# Design review: a minibinder for an Agrococcus DUF2017 domain-containing protein

Target sequence: MKAWRRDGDGAACAMLPEEADMLANLGRQVLGLHRAVIDHRAAADDPVMGRLYPSAYAADEDAAEFRRLASSDIAADRIRTMARMVADLESALPAEGDEADDAELLIAVDAEGADAWLRSLGEVRLVLHVRTGQDRAELTPGVTDEDIAQLRDVVDWLGFAQGTLLEALE

Starting binder: MSSSFESKQSRKNKRRKKFLKKNMAIQKLFGSVDEEELDEDFSRMFKYAVDDEDKKEIKELKKRLKALQ

Structure prediction before any mutation:
């Protein structure tokens, strides 16, 4: 992708269709994690839940269970925030069946959208950072060292996206 | 069809393969796989493979994905 630049009160960037699709895929995966919280299906011992919902998924299980029931408003807000980024990406992507050119997609966001993107990029980075730091026994079966190397490259790319967006808004 | 068009398609196929590896790693990490989208991607990559080594790599990626089920 090319770095974000200021565009009025918001920002604009250019990225490859494959980059936009990858980020949209990541956004949908994180939406699933927040949805599991709302649906009371989140595993209490999942390390990523302790980072996303520190007060709801603390080691004290009695107090943590009560706080999980109260986390629905936080999860709903995080779903709306991430859904904004996913929608922006999906709107920029070519329709299914269309052949994408080599051309980069232009993505432009207003101030509210830029804030949603900053928060969403930070959440995706956090989830990937936690997941790639887990022991092999705790990871989803079939994740290899090559997969972890690929995901760490993605974390670096997210850092570039978040960092250049923050700079463009300052 | 010119060599410029074939070179453009080869660059697109290399890019698609690069991002397929990243998307497979993402789907494995979260325990989700979209088989229809992946089958379309494999078909496209195989059609535009540049040599036998590229075809072998594409087959190996597909074999790894099937092993996740």
């Amino acid at each position: 992708m090319k770095a974000w630049r200021r565009d009025g009160d918001g920002a604009a960037c250019a990225m490859l269709p494959e980059e936009a699709d990858m980020l949209a895929n990541l956004g949908r995966q994180v939406l699933g994690l927040h949805r599991a919280v709302i649906d009371h299906r989140a595993a209490a011992d999942d390390p990523v839940m302790g980072r996303l919902y520190p007060s709801a998924y603390a080691a004290d299980e009695d107090a943590a269970e009560f706080r999980r029931l109260a986390s629905s408003d936080i999860a709903a807000d995080r779903i709306r925030t991430m859904a904004r980024m996913v929608a922006d990406l999906e709107s920029a992507l070519p329709a299914e069946g269309d052949e994408a050119d080599d051309a980069e997609l232009l993505i432009a966001v207003d101030a509210e959208g830029a804030d949603a993107w900053l928060r969403s990029l930070g959440e995706v980075r956090l989830v990937l950072h936690v997941r790639t730091g887990q022991d092999r026994a705790e990871l989803t079966p079939g994740v290899t060292d090559e997969d972890i190397a690929q995901l760490r490259d993605v974390v670096d790319w997210l850092g570039f996206a978040q960092g250049t967006l923050l700079e463009a808004l300052e | 069809m010119s060599s410029s068009f074939e070179s453009k398609q080869s660059r697109k196929n290399k890019r698609r393969k690069k991002f397929l590896k990243k998307n497979m790693a993402i789907q494995k990490l979260f325990g989700s796989v979209d088989e229809e989208e992946l089958d379309e991607d494999f078909s496209r990559m195989f059609k535009y493979a540049v040599d036998d080594e590229d075809k072998k790599e594409i087959k190996e990626l597909k074999k790894r994905l099937k092993a996740l089920q």

All structures and binding outcomes here are computed predictions, not measurements.

## The acidic loop and central helix

Candidate 1 changes binder Lys12 to Arg, Glu40 to Lys and Asp41 to Asn. Lys12 touches target Ala100, Asp101 and Asp102, Glu40 lies near target Glu96, and Asp41 has no steady partner. Predicted affinity increases, making this the working design. The pose shifts, with Arg12 salt-bridging target Asp101 and Asn41 hydrogen-bonding target Asn25. Shedding negative charge probably suits this acidic surface.

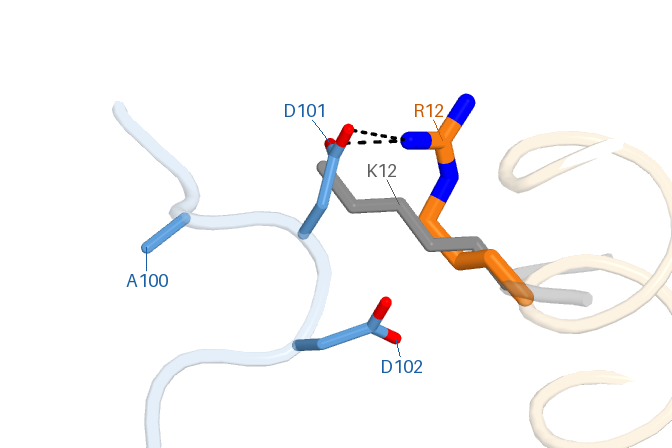
Lys12 to Arg beside target Ala100, Asp101 and Asp102, with the old side chain gray, the new orange and target residues blue. In every panel, a dashed line is a polar contact in that particular model; the description keeps to bonds found in a majority of the models.

Candidate 2 combines Phe19 to Leu, Leu29 to Arg, Asp34 to Tyr and Leu68 to Ile. Phe19 rests on target Glu18, Glu19 and Met22, and Leu29 on target Arg131, Leu139 and Leu151. Asp34 pairs with target Arg35, while Leu68 grazes target Thr140. Predicted affinity decreases sharply, and no reliable binding arrangement emerges. Placing arginine among leucines and beside another arginine is one possible cause.

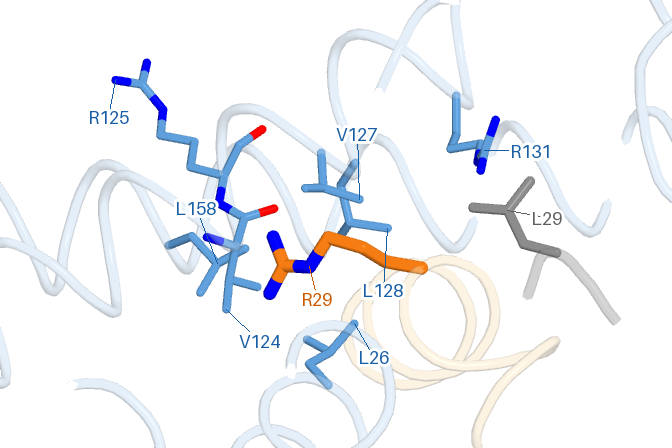
Leu29 to Arg, overlaid on the earlier pose, near target Val127, Leu128 and Arg131.

## The surface around target Met22 and Leu151

Candidate 3 changes Asn23 to Phe, Ala25 to His and Asn41 to Tyr. Both asparagines hydrogen-bond target Asn25, and Ala25 touches target Asp147 and Leu151. Predicted affinity decreases. All three rings find contacts, and His25 bonds to target Asp147, but losing the hydrogen bonds to target Asn25 may outweigh this.

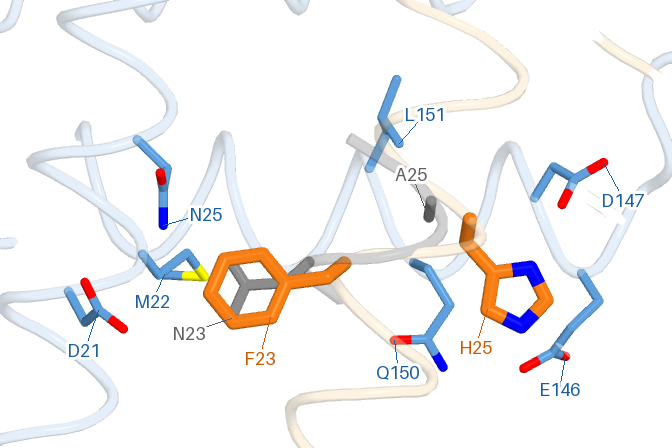
Ala25 to His and Asn23 to Phe with target Met22, Asn25 and Asp147.

Candidate 4 brings Ala25 to Ile, at the same site, and Val33 to Ile, where valine grazes target Gly32, Ala36 and Arg41. Predicted affinity increases, and both substitutions are kept. Ile25 retains alanine's partners, while Ile33 meets target Leu33 and bonds through its backbone to target Arg41. Fuller hydrophobic packing may explain the gain.

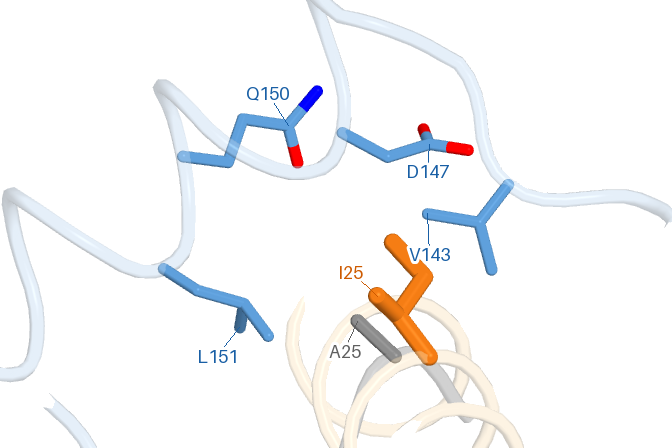
Ala25 to Ile beside target Asp147 and Leu151.

Candidate 5 changes Gln9 to Lys, Leu29 to Val, Glu37 to Ile and Met45 to Thr. Leu29 now touches target Arg136, Thr140 and Ile148, and Glu37 target Arg28, Leu31 and Arg35. Gln9 and Met45 make little or no contact. Predicted affinity increases, so this becomes the working design. Val29 fits against target Arg131, Val143 and Leu151, its backbone bonding to that arginine, and Ile37 lies along target Arg28, Gln29 and Leu31. These seem likelier contributors than the peripheral Lys9 and Thr45, though none is tested alone.

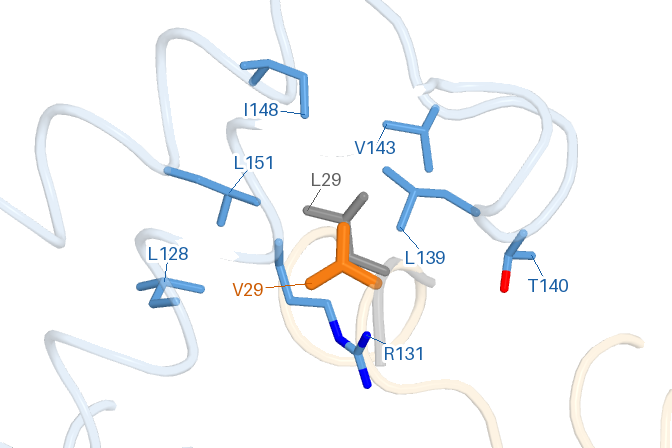
Leu29 to Val among target Arg131, Val143 and Leu151.

Candidate 6 combines Lys8 to Pro, Lys22 to Ile and Lys47 to Arg. Lys22 lies against target Met22 and Val154 and hydrogen-bonds target Gln150; the other two lysines scarcely engage. Predicted affinity is essentially unchanged, and the working design stays. Ile22 packs against target Met22 and Gln150, and Arg47 bonds to the backbone of target Asp98, perhaps offsetting the lost hydrogen bond.

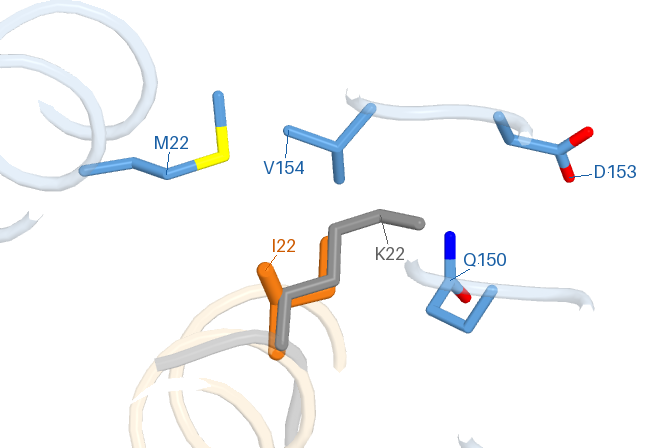
Lys22 to Ile with target Met22, Gln150 and Val154.

## Along the target helix from Glu18 to Ala36

Candidate 7 changes Arg15 to Lys, Phe19 to Lys, Phe30 to Met and Ile33 to Leu. Arg15 bridges target Glu18 and Asp102, and Phe19 covers target Glu18, Glu19 and Met22. Phe30 touches target Gln29, Leu33 and Val127, and Ile33 target Leu33, Ala36 and Arg41. A large decrease in predicted affinity follows. Met30 and Leu33 still pack, but Lys15 keeps only target Asp102 and Lys19 hardly makes contact, suggesting the two lysines are responsible.

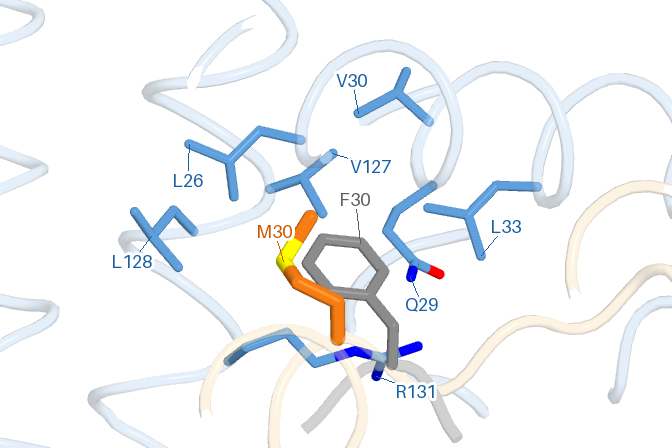
Phe30 to Met near target Leu26, Gln29, Leu33 and Val127.

Candidate 8 pairs Arg16 to Lys with Lys22 to Ile. Arg16 engages target Glu18 and the backbone of target Ala100, while Lys22 bonds to target Gln150. Predicted affinity holds about level. Lys16 only brushes target Glu99, so the arginine's bonds appear dispensable.

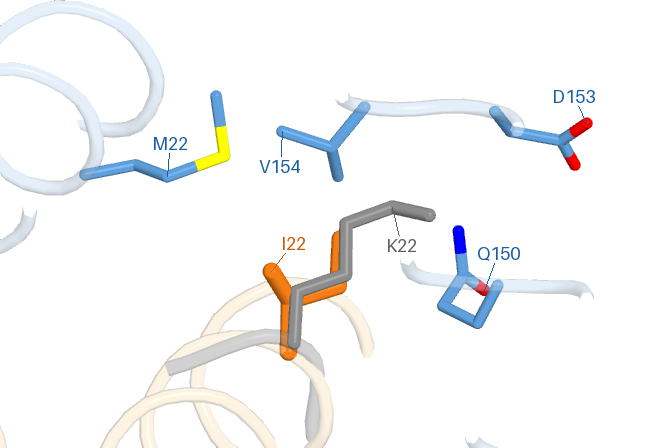
Lys22 to Ile beside target Met22 and Gln150.

Candidate 9 changes Phe19 to Lys, over target Met22, and Asp34 to Thr, where aspartate forms salt bridges with target Arg35 and Arg41. Predicted affinity decreases steeply. Lys19 packs only against target Glu18, and Thr34 loses both bridges. Either loss could matter, but a positive charge seems no replacement for the ring, even beside glutamates.

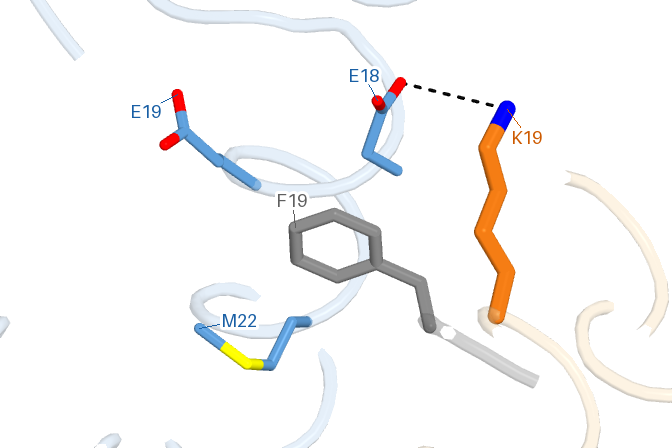
Phe19 to Lys with target Glu18, Glu19 and Met22.

Candidate 10 combines Phe19 to Tyr, Lys22 to Glu, Ile25 to Gln and Gln27 to His. Phe19 and Lys22 share target Met22, Ile25 touches target Asp147, Gln150 and Leu151, and Gln27 bonds to target Gln29. Predicted affinity barely moves. Tyr19 and His27 preserve their predecessors' contacts, Glu22 still reaches target Met22, and Gln25 hydrogen-bonds target Asp147 and Gln150. Tyrosine apparently supplies the same flat surface as phenylalanine.

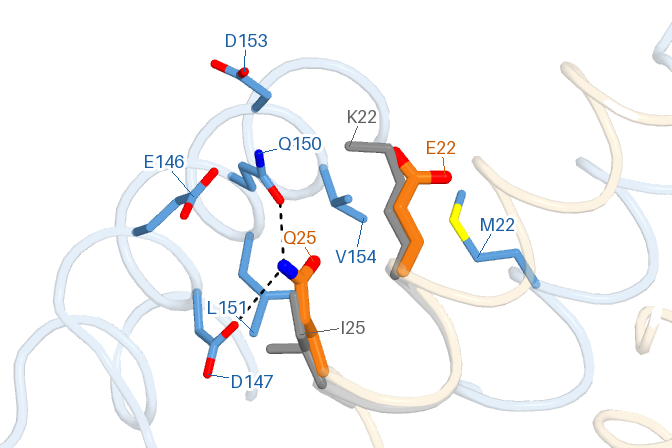
Ile25 to Gln and Lys22 to Glu near target Met22, Asp147 and Gln150.

Candidate 11 changes Lys8 to Pro, where there is no steady contact, and Lys22 to Ile, between target Met22 and Gln150. Predicted affinity stays much the same. Ile22 keeps both neighbours, and Pro8 skims target Asp102. Candidate 6 therefore probably needs no compensation from Arg47.

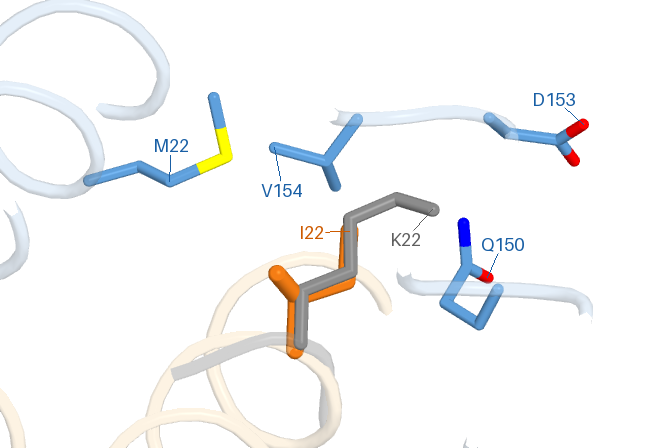
Lys22 to Ile near target Met22, Gln150 and Asp153.

Candidate 12 brings Phe19 to Ile, Lys22 to Arg and Asp34 to Ala, replacing the ring over target Glu19 and Met22, a donor to target Gln150, and the partner of target Arg35 and Arg41. Predicted affinity decreases. Arg22 gains a salt bridge to target Asp153, but Ile19 misses target Glu19 and Ala34 disengages. A branched side chain may cover less of the helix than a ring.

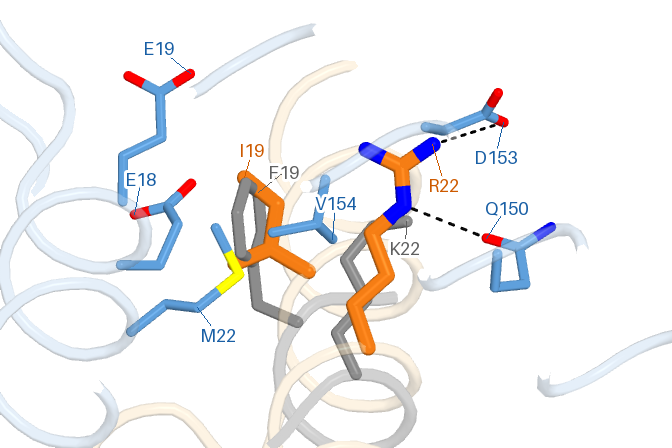
Lys22 to Arg and Phe19 to Ile with target Glu18, Glu19, Met22 and Asp153.

Candidate 13 changes Ile25 to Val, Phe30 to Thr, Asp34 to Tyr and Leu65 to Val. The old residues' target partners include Leu151, Val127, Arg35 and, faintly, Thr140, respectively. There is little change in predicted affinity. Thr30 retains only target Gln29, while Tyr34 lies against target Gly32, Arg35 and Ala36 and hydrogen-bonds target Asp39. These new contacts may balance the lost packing and salt bridges.

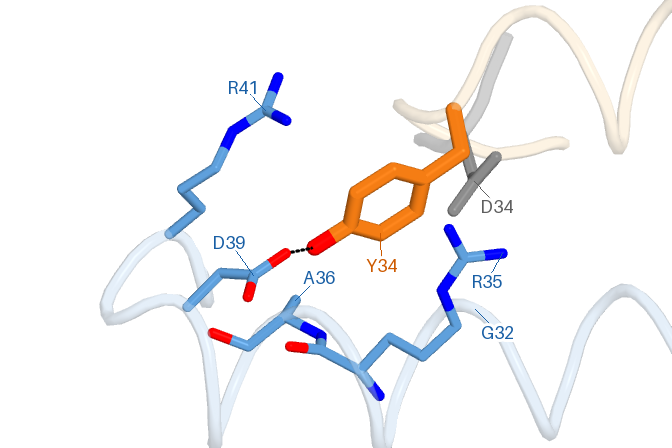
Asp34 to Tyr beside target Arg35, Ala36, Asp39 and Arg41.

## The target Gln150 region and the interface rim

Candidate 14 combines Lys22 to Asn, Ile25 to Tyr, Val29 to Trp and Glu36 to Lys. Lys22 bonds to target Gln150, Ile25 and Val29 share target Leu151, and Glu36 pairs with target Arg35. Predicted affinity decreases greatly. The binder cannot be placed with confidence, so crowding by the rings and repulsion at Lys36 remain conjectures.

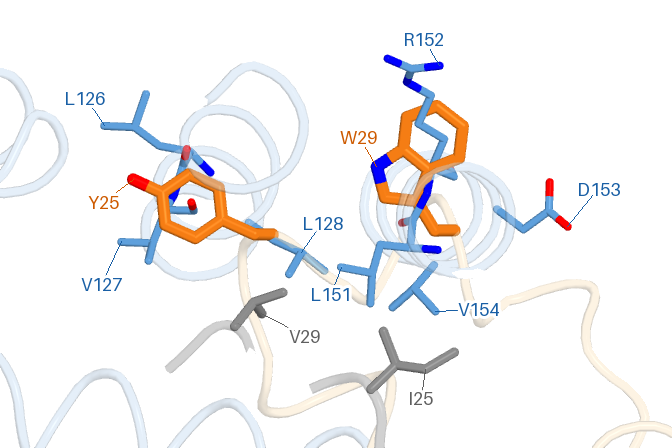
Val29 to Trp and Ile25 to Tyr, overlaid on the earlier pose, near target Leu128 and Leu151.

Candidate 15 pairs Lys22 to Ile, beside target Met22 and Gln150, with Lys47 to Arg, where lysine skirts target Glu96, Gly97 and Asp98. Predicted affinity is about unchanged. Arg47 again bonds to the backbone of target Asp98, a loop contact that seems to add little.

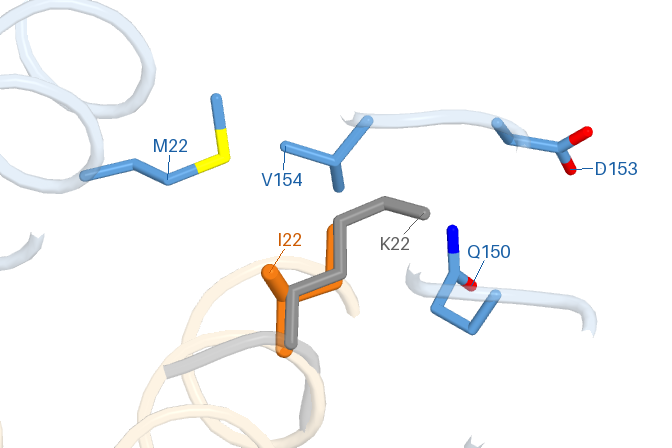
Lys22 to Ile among target Met22, Gln150 and Val154.

Candidate 16 changes Arg16 to Ser, Phe30 to Ser, Lys40 to Leu and Tyr48 to Arg. The old residues touch target Glu18, Val127, Arg28 and Asp21, respectively, among others. Predicted affinity remains similar. Ser16 and Leu40 keep those partners, Arg48 salt-bridges target Asp21, and Ser30 bonds through its backbone to target Arg131. The ring of Phe30 again looks replaceable.

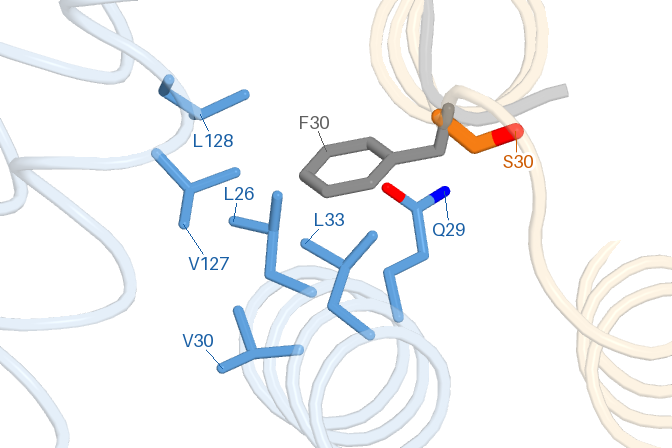
Phe30 to Ser near target Gln29, Leu33 and Val127.

Candidate 17 combines Lys22 to Ile, Ile25 to Ala and Ile33 to Lys. Lys22 and Ile25 share target Gln150, and Ile33 contacts target Leu33, Ala36 and Arg41. Predicted affinity hardly shifts. Ala25 still touches target Asp147 and Leu151, but Lys33 has no lasting partner. The contacts do not explain why both isoleucines from candidate 4 can go.

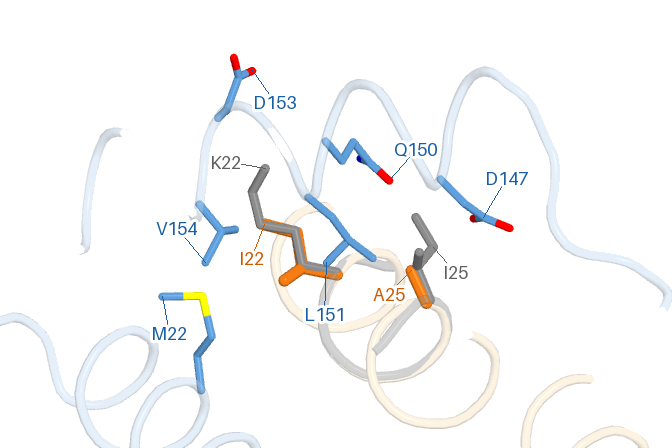
Lys22 to Ile and Ile25 to Ala with target Met22, Asp147 and Leu151.

Candidate 18 makes only Lys22 to Ile and Ile25 to Ala, both beside target Gln150. Again predicted affinity is roughly level. Ile22 touches target Met22 and Ala25 keeps target Asp147 and Leu151, suggesting that a methyl group suffices there.

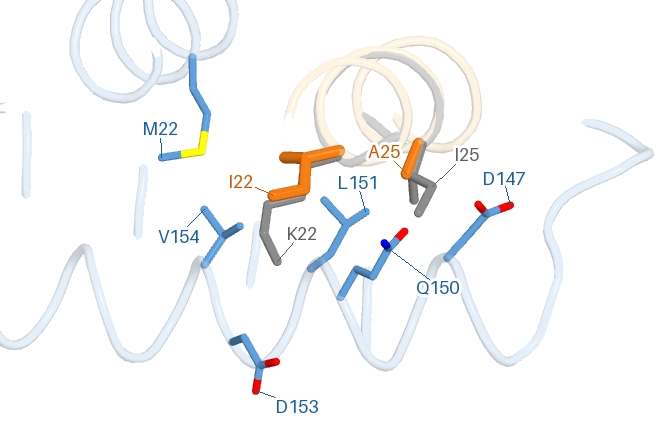
Lys22 to Ile and Ile25 to Ala beside target Met22, Gln150 and Leu151.

## The whole interface

Candidate 5 is the best design, with predicted affinity far above the starting binder's. It carries the substitutions of candidates 1, 4 and 5.

Final binder: MSSSFESKKSRRNKRRKKFLKKNMIIQKVFGSIDEEILDKNFSRTFKYAVDDEDKKEIKELKKRLKALQ

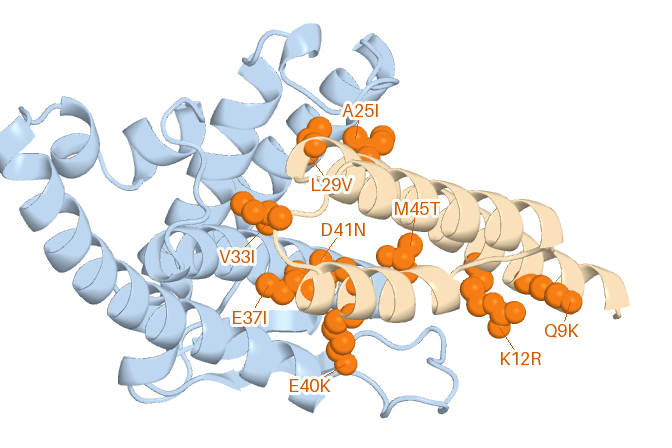
The final complex, with the target pale blue, the binder pale orange and side chains that differ from the start as orange spheres.

The binder's first helix carries much of the interface. Because every candidate bundles substitutions, preferences at single positions are inferences. The predictions favor an aromatic ring, Phe or Tyr, at binder position 19 over target Glu18, Glu19 and Met22, and a compact hydrophobic residue such as Val at 29. They also favor keeping binder Arg15 beside the acidic loop, Asn23 and Asn41 at target Asn25, and Ile37 along the central helix. Binder position 34 appears to suit either Asp, for salt bridges, or Tyr, for packing and hydrogen bonds. Positions 16, 22, 30 and 33 tolerate variety, and 25 accepts Ala, Val, Ile or Gln.

The predictions disfavor designs with Lys or aliphatic residues at binder position 19, Arg or Trp at 29, or rings at 23, 25 and 41.